# Design review: a minibinder against SufE

The target was the cysteine desulfuration protein SufE from Alphaproteobacteria: MRSIEDYMASLADRLGPGCGSGGPVIALMEMAGELPEMDPALKTEDALFHGCQSRVWLTLGFDPDARTVRVIADSDARIMRGLLSIAVNLYDGRSADEVASIPPDRLREAGMIELLAPSRANGFYRLLKHIHGYGAALAAERAELS

The starting design was a 78-residue minibinder: MRKWGYYPAKDNIFVRVLERRFERKYRHLSDEELEERLEEFLRRFRREFRRRFPEAEEELDEGIREFRRYMRRRFRRR

The predicted pose of the binder on its target:
């Protein structure tokens, strides 16, 4: 598991000022290929995350053996799959305490959310806040969940 | 307590957390007595949660609104 600091630095490099004229869009299209395919059985009406321009499926879980949060997501739009790849890299496979320690405001304060796609920034930020809230809720309730 | 829990985007985990905490704290009370305790319980939970996780306060507040609606339906069935 890459540390959150290493991942954030890598992301900044891919999206930073030196990334070329189409940079953020091209990077997102490449990142779309890095997102694992969601099990079709999980692509249910209940898994739809509303408020995005594209169809987004999101399911959150907890692996009791690894004691880690699972982030399972997919979309019918390639740009959105790129954004979801970022969400997965930020939060998937981390403990509840680790997820709780990564509020999406860290990306927003770095300017990354607005850079990624202005028309999608609000939906993406809300998706990240949903995942972070899940981690915070688990962190608050960890004695009750074990 | 090793169950794998799935929360599709529709489900708000805070509703489950609030329900479990509220019922555990007041497990011997009637619905009438629970109704009397609800708002103080929510106020205390919110205060403690905000102290620890201020960046998730909006998500908790959405969960509180949903939990309050859920409990009002339960109380009206009486």
């Amino acid at each position: 598991m890459r540390s959150i600091e290493d991942y954030m630095a890598s992301l900044a490099d891919r999206l930073g000022p030196g990334c070329g004229s189409g940079g953020p869009v091209i990077a997102l299209m490449e990142m779309a290929g890095e997102l694992p395919e969601m099990d079709p059985a999980l692509k249910t009406e209940d898994a739809l995350f509303h408020g995005c321009q594209s169809r987004v499926w999101l399911t959150l879980g907890f692996d009791p053996d690894a004691r880690t949060v699972r982030v399972i997501a997919d979309s019918d739009a390639r740009i959105m799959r790129g954004l979801l790849s970022i969400a997965v890299n930020l939060y998937d496979g981390r403990s509840a305490d680790e997820v709780a320690s990564i509020p999406p405001d860290r990306l927003r304060e770095a300017g990354m959310i607005e850079l990624l796609a202005p028309s999608r920034a609000n939906g993406f930020y809300r998706l990240l806040k949903h995942i972070h809230g899940y981690g915070a809720a688990l962190a608050a309730e960890r004695a009750e969940l074990s | 307590m090793r169950k794998w829990g799935y929360y599709p985007a529709k489900d708000n985990i805070f509703v489950r957390v609030l329900e479990r905490r509220f019922e555990r704290k007041y497990r011997h009370l009637s619905d009438e007595e629970l109704e009397e305790r609800l708002e103080e319980f929510l106020r205390r939970f919110r205060r403690e949660f905000r102290r620890r996780f201020p960046e998730a306060e909006e998500e908790l507040d959405e969960g509180i609104r949903e939990f309050r609606r859920y409990m009002r339906r339960r109380f009206r069935r009486r």

The site had two parts. A short binder strand and the following loop formed backbone hydrogen bonds with target L60, L58 and D46. Alongside, binder I13, F14, F49 and F53 covered a target helix whose small G133, A136, A137 and A140 left room for bulky side chains. All structures and binding outcomes here are computational predictions, not assay results.

## G5E, Y7H and E48R

Against SufE, the G5E/Y7H/E48R candidate was predicted to perform far better than the starting design. On the binder strand, G5 had only grazed the target, whereas E5 formed a backbone hydrogen bond with target F62. H7 kept the tyrosine's contacts and added a hydrogen bond to target Y134. In the second helix, R48 reached target L145 and S146, where glutamate had made no lasting contact.

Replacing flexible glycine may have steadied the strand, but this comparison could not divide the credit. All three mutations entered the working design.

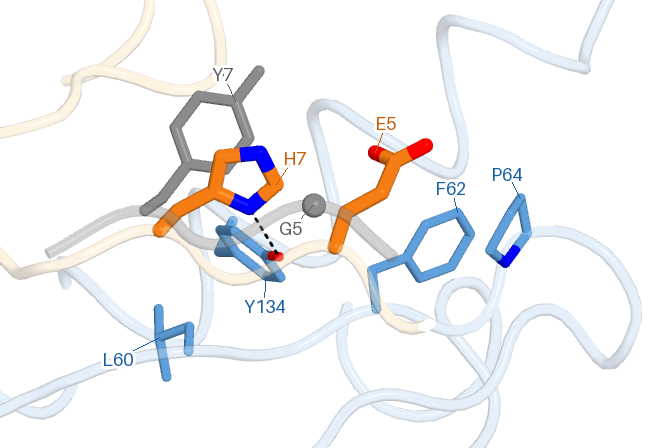
Y7H and G5E beside target L60, F62, P64 and Y134, with old side chains gray, new ones orange and target residues blue. In every panel, a dashed line is a polar contact in that particular model; some don't hold up in repeat predictions, and the text doesn't count them.

## A56S

With A56S, the binder ended up binding far worse in the model. Either loop residue only brushed target H132, G133 and A136, but binder F53 lost contact with target A139 and A140, and binder F14 with target G133. A hydroxyl may have unsettled this nonpolar patch. Alanine stayed.

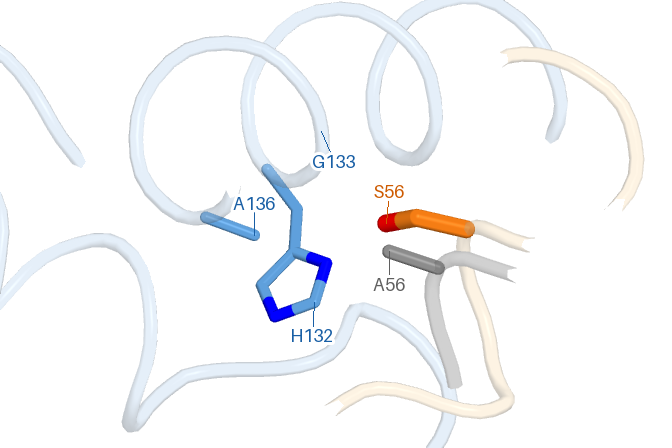
A56S near target H132, G133 and A136.

## E5S

The next candidate, E5S, was a far looser predicted binder than the working design. Serine kept the backbone bond to target F62, but binder H7 lost its hydrogen bond to target Y134, and P8 came away from target D46 and A47. Glutamate, which was retained, may have helped position the whole strand.

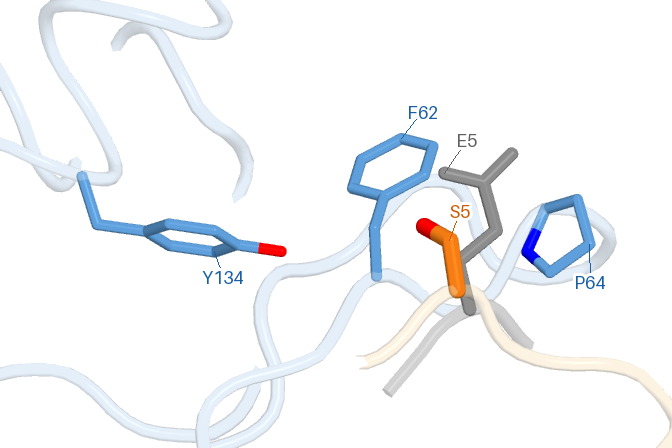
E5S with target F62, P64 and Y134.

## W4N, R48M and F53V

W4N, R48M and F53V together gave a far worse predicted binder, with no reliable placement on the target. Binder W4 had spread across target G61, F62, D63, T68 and R70, R48 had met the target's C-terminus, and F53 had covered target A100, A136, A139 and A140. Losing large loop aromatics was a plausible cause, though no mutation was isolated. None was kept.

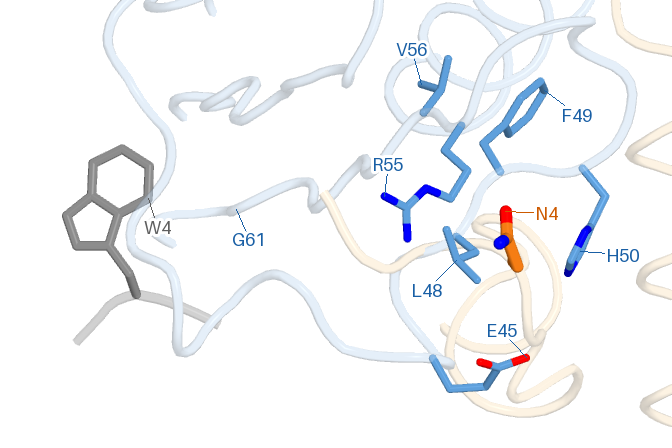
W4N, with the variant laid onto the earlier pose, and target E45, L48, F49, H50, R55, V56 and G61.

## R21Y

The binder bearing R21Y was expected to hold the target far less well than the working design. From the first helix, R21 had hydrogen-bonded to the backbone of target A140, E141 and A143. The candidate docked differently, with Y21 against target G22, G23 and P24, suggesting that the rigid ring suited the original site poorly. It was dropped.

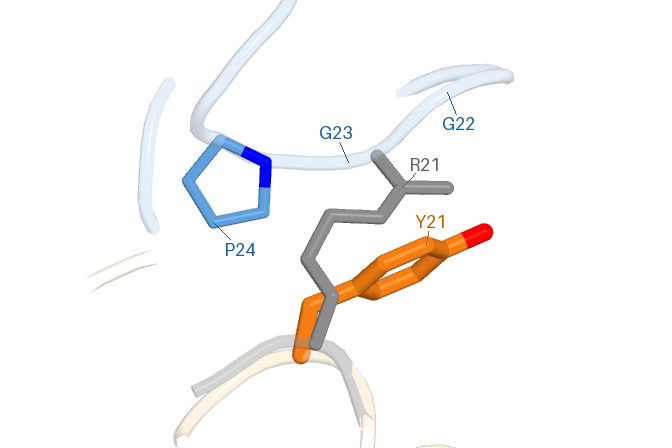
R21Y near target G22, G23 and P24, with the old binder laid onto the new pose.

## K3N, F14V and F49M

Against the target, the K3N/F14V/F49M candidate performed far worse in the prediction, and its position was uncertain. Binder K3 had only skimmed target P64, but the rings of F14 and F49 had covered target G133/A137 and A136/A140, respectively. Valine and methionine may have covered that flat surface poorly, although K3N could also have contributed. The set was discarded.

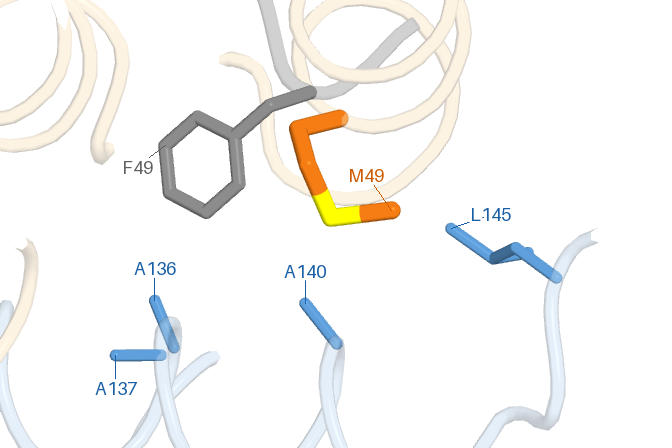
Binder mutation F49M with target A136, A137, A140 and L145.

## F14K

As for F14K, predicted binding ended up far worse, and no dependable complex emerged. Target G133 and A137 offered a close, nonpolar seat for a ring but no partner for lysine's charge, which probably explained the loss. Phenylalanine stayed in the first helix.

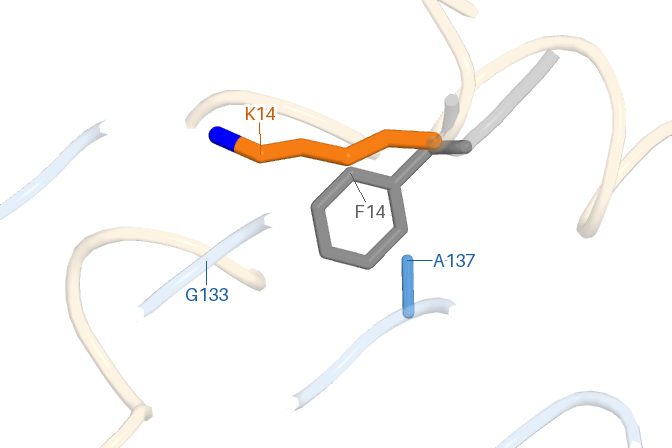
F14K beside target G133 and A137.

## K3M, Y6I and F14Y

Evaluated together, K3M, Y6I and F14Y produced a far looser computed binder. M3 remained marginal beside target P64. On the strand, I6 gave up the tyrosine's packing against target T59, G61 and I72, and binder W4 lost target G61. Y14 kept the ring contacts and added a hydrogen bond to the backbone of target G133. Thinner strand packing was a possible cause, but the effects were not separated, and none of the mutations was kept.

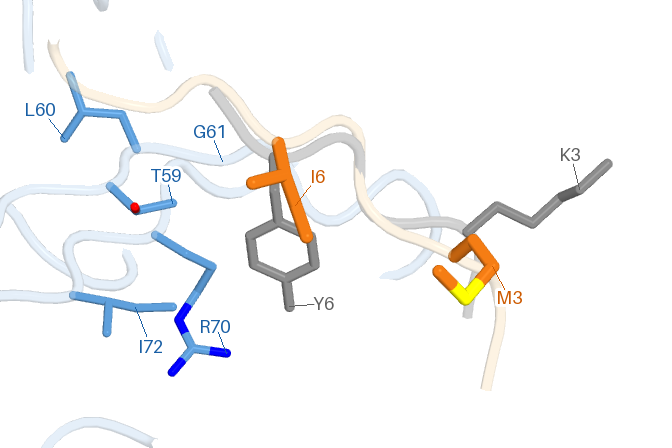
Y6I and K3M with target T59, L60, G61, R70 and I72.

## A9T, D11E and E58N

A9T, D11E and E58N: a far worse predicted binder. In the loop after the strand, A9 had paired its backbone with target D46 and L58. T9 kept the first pairing but bonded to the backbone of target A47 and L58 through its side chain instead. Binder E11 and N58 lost faint contacts with target H130 and K129, respectively. A branched residue may have distorted the loop, though the other mutations could not be excluded. The working design was unchanged.

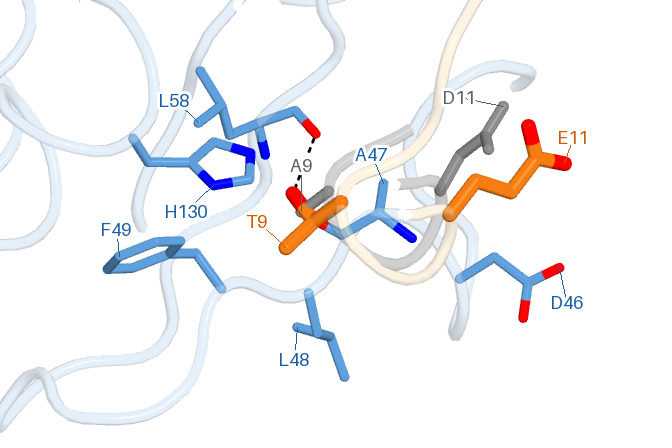
A9T and D11E with target D46, A47, L48, F49, L58 and H130.

## A9L

The binder bearing A9L was predicted to stick less well than the working design. Leucine reached further, touching target L48 and H130, but forfeited the backbone bonds to target D46 and L58. Its bulk apparently held the loop away from its partners, so alanine was retained.

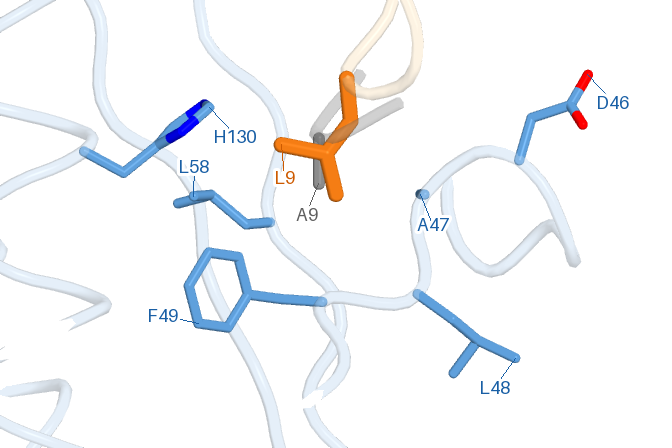
A9L among target D46, A47, L48, F49, L58 and H130.

## F53M

Against SufE, the F53M candidate was computed to perform far worse, and it could not be placed with confidence. Methionine is hydrophobic too, so the cluster of target A100, A136, A139 and A140 seemed to need a broad, rigid ring in particular. Binder F53 stayed.

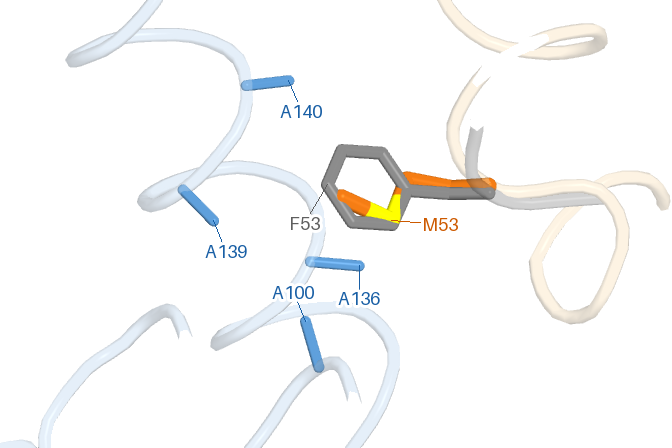
F53M with target A100, A136, A139 and A140.

## W4D, E5Y and F49I

With W4D, E5Y and F49I, modelled binding ended up far worse, without a trustworthy bound arrangement. W4D swapped a broad ring for an acid near target D63, E5Y altered the residue paired with target F62, and F49I removed the ring over target A136 and A140. Any of these could have been responsible, and none was carried forward.

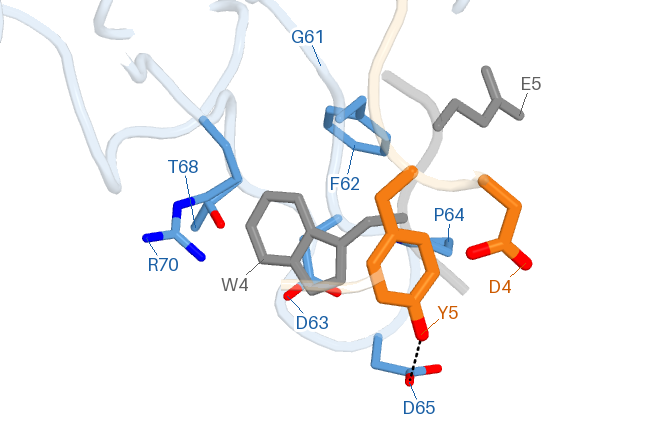
E5Y and W4D with target G61 through D65, T68 and R70.

## K10R

When K10R was evaluated, the result was a looser predicted binder. Both loop residues made the same backbone bond, packing contact and salt bridge with target D46, so the contacts did not explain the decline. Lysine stayed.

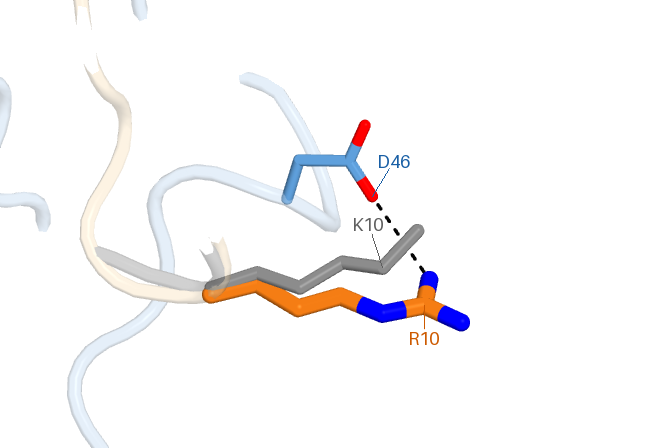
K10R beside target D46.

## K3I

K3I: a far worse binder in the model. Neither residue engaged the target much, yet the adjoining binder strand lost E5's backbone bond to target F62, Y6's contact with target I72 and H7's hydrogen bond to target Y134. A branched side chain in this loop may have shifted the strand. The mutation was set aside.

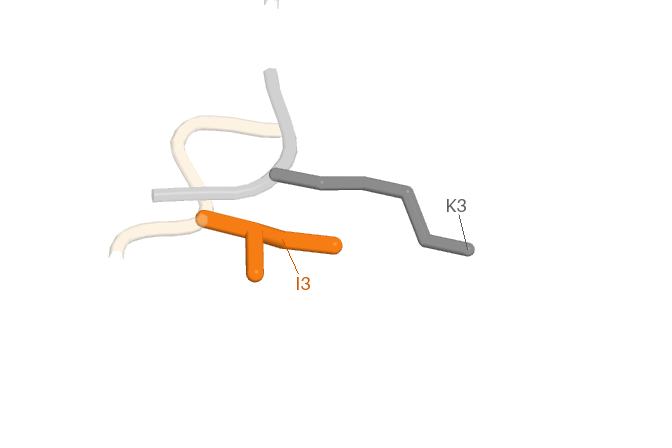
K3I, with no target residue close enough to be drawn.

## R21L

The binder bearing R21L was predicted to stick better than the working design. Leucine traded arginine's hydrogen bonds for packing against target E141, E144 and L145, and binder F45 gained contact with target A140 and E144. Given the tyrosine result, a compact aliphatic side chain seemed to fit here, perhaps letting the helices settle together. R21L joined the working design.

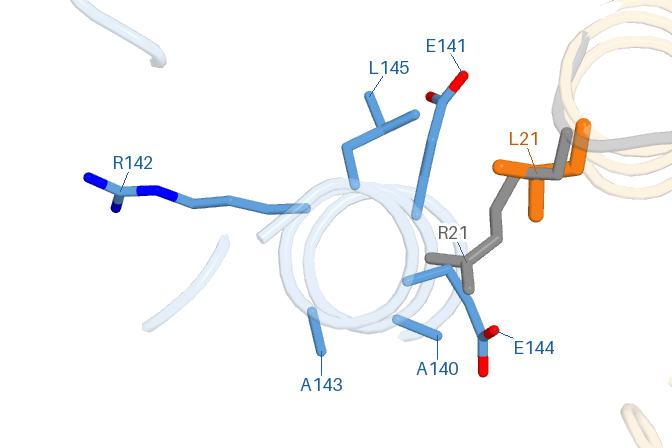
R21L with target A140 through L145.

## R2V, Y6F and F53Y

Against the target, the R2V/Y6F/F53Y candidate was predicted to perform on par with the new working design. V2 still touched target P64 and D65, without arginine's polar bonds. F6 lost a hydrogen bond to target R70 but kept the ring contacts, and Y53 covered the same target alanines as before. Preserving the rings appeared to matter more than their hydroxyls, although opposing effects could have cancelled. The set was not adopted.

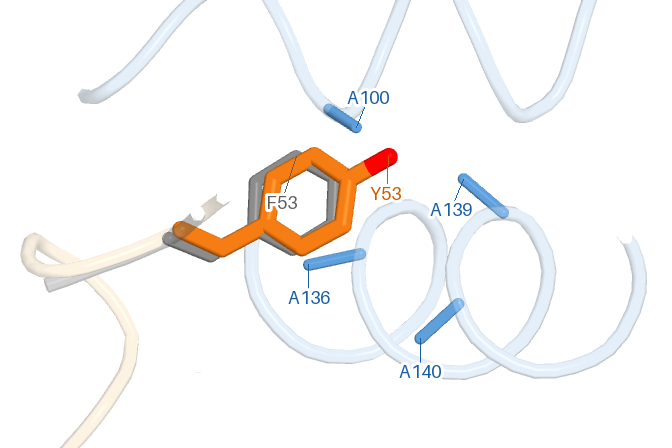
F53Y with target A100, A136, A139 and A140.

## R2S

As for R2S, the binder was expected to bind about as well as before. Serine lost all of arginine's steady contacts with target P64 and D65, including a salt bridge, suggesting that these bonds near the binder's terminus contributed little. Arginine remained.

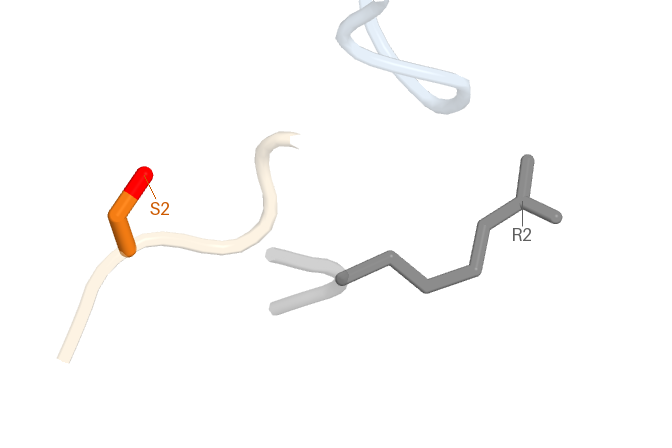
R2S, with the old binder laid onto the new pose and no target residue close enough to be drawn.

## Final design: G5E, Y7H, R21L and E48R

The best design, predicted to bind far better than the start and modelled with a confident interface, was: MRKWEYHPAKDNIFVRVLERLFERKYRHLSDEELEERLEEFLRRFRRRFRRRFPEAEEELDEGIREFRRYMRRRFRRR

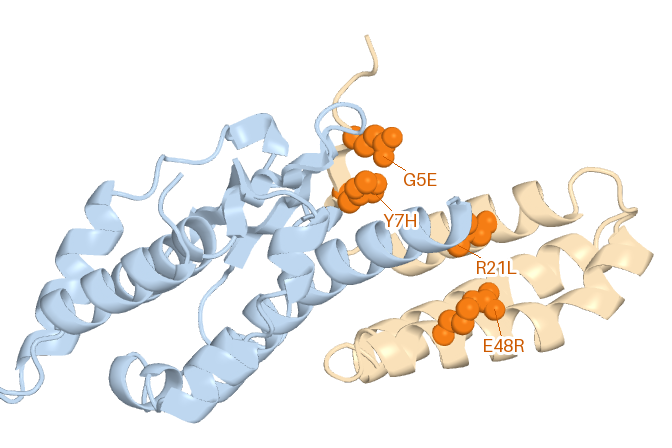
The final complex, with the target pale blue, the binder pale orange and side chains that differ from the start as orange spheres.

## What SufE wants from a binder

Along the target strand, the predictions favored backbone pairing with target F62, L60, L58 and nearby D46. The binder supplied this through E5, H7, a small A9 and K10, with aromatic side chains at positions 4 and 6, although those rings were only mutated in combinations. Serine at 5, leucine at 9 and arginine at 10 were each disfavored.

Over the target helix, they favored rings at binder positions 14, 49 and 53 and leucine at 21. Single mutations argued against lysine at 14, methionine at 53 and tyrosine at 21, while the evidence for binder F49 and R48 came only from combinations. At the rim, binder R20, R48 and E59 formed salt bridges with target E141, E144 and K129, respectively.

Contact alone was a poor guide to what could change. The predictions tolerated replacing the well-connected binder R2, yet strongly favored keeping K3 and A56, which scarcely met the target.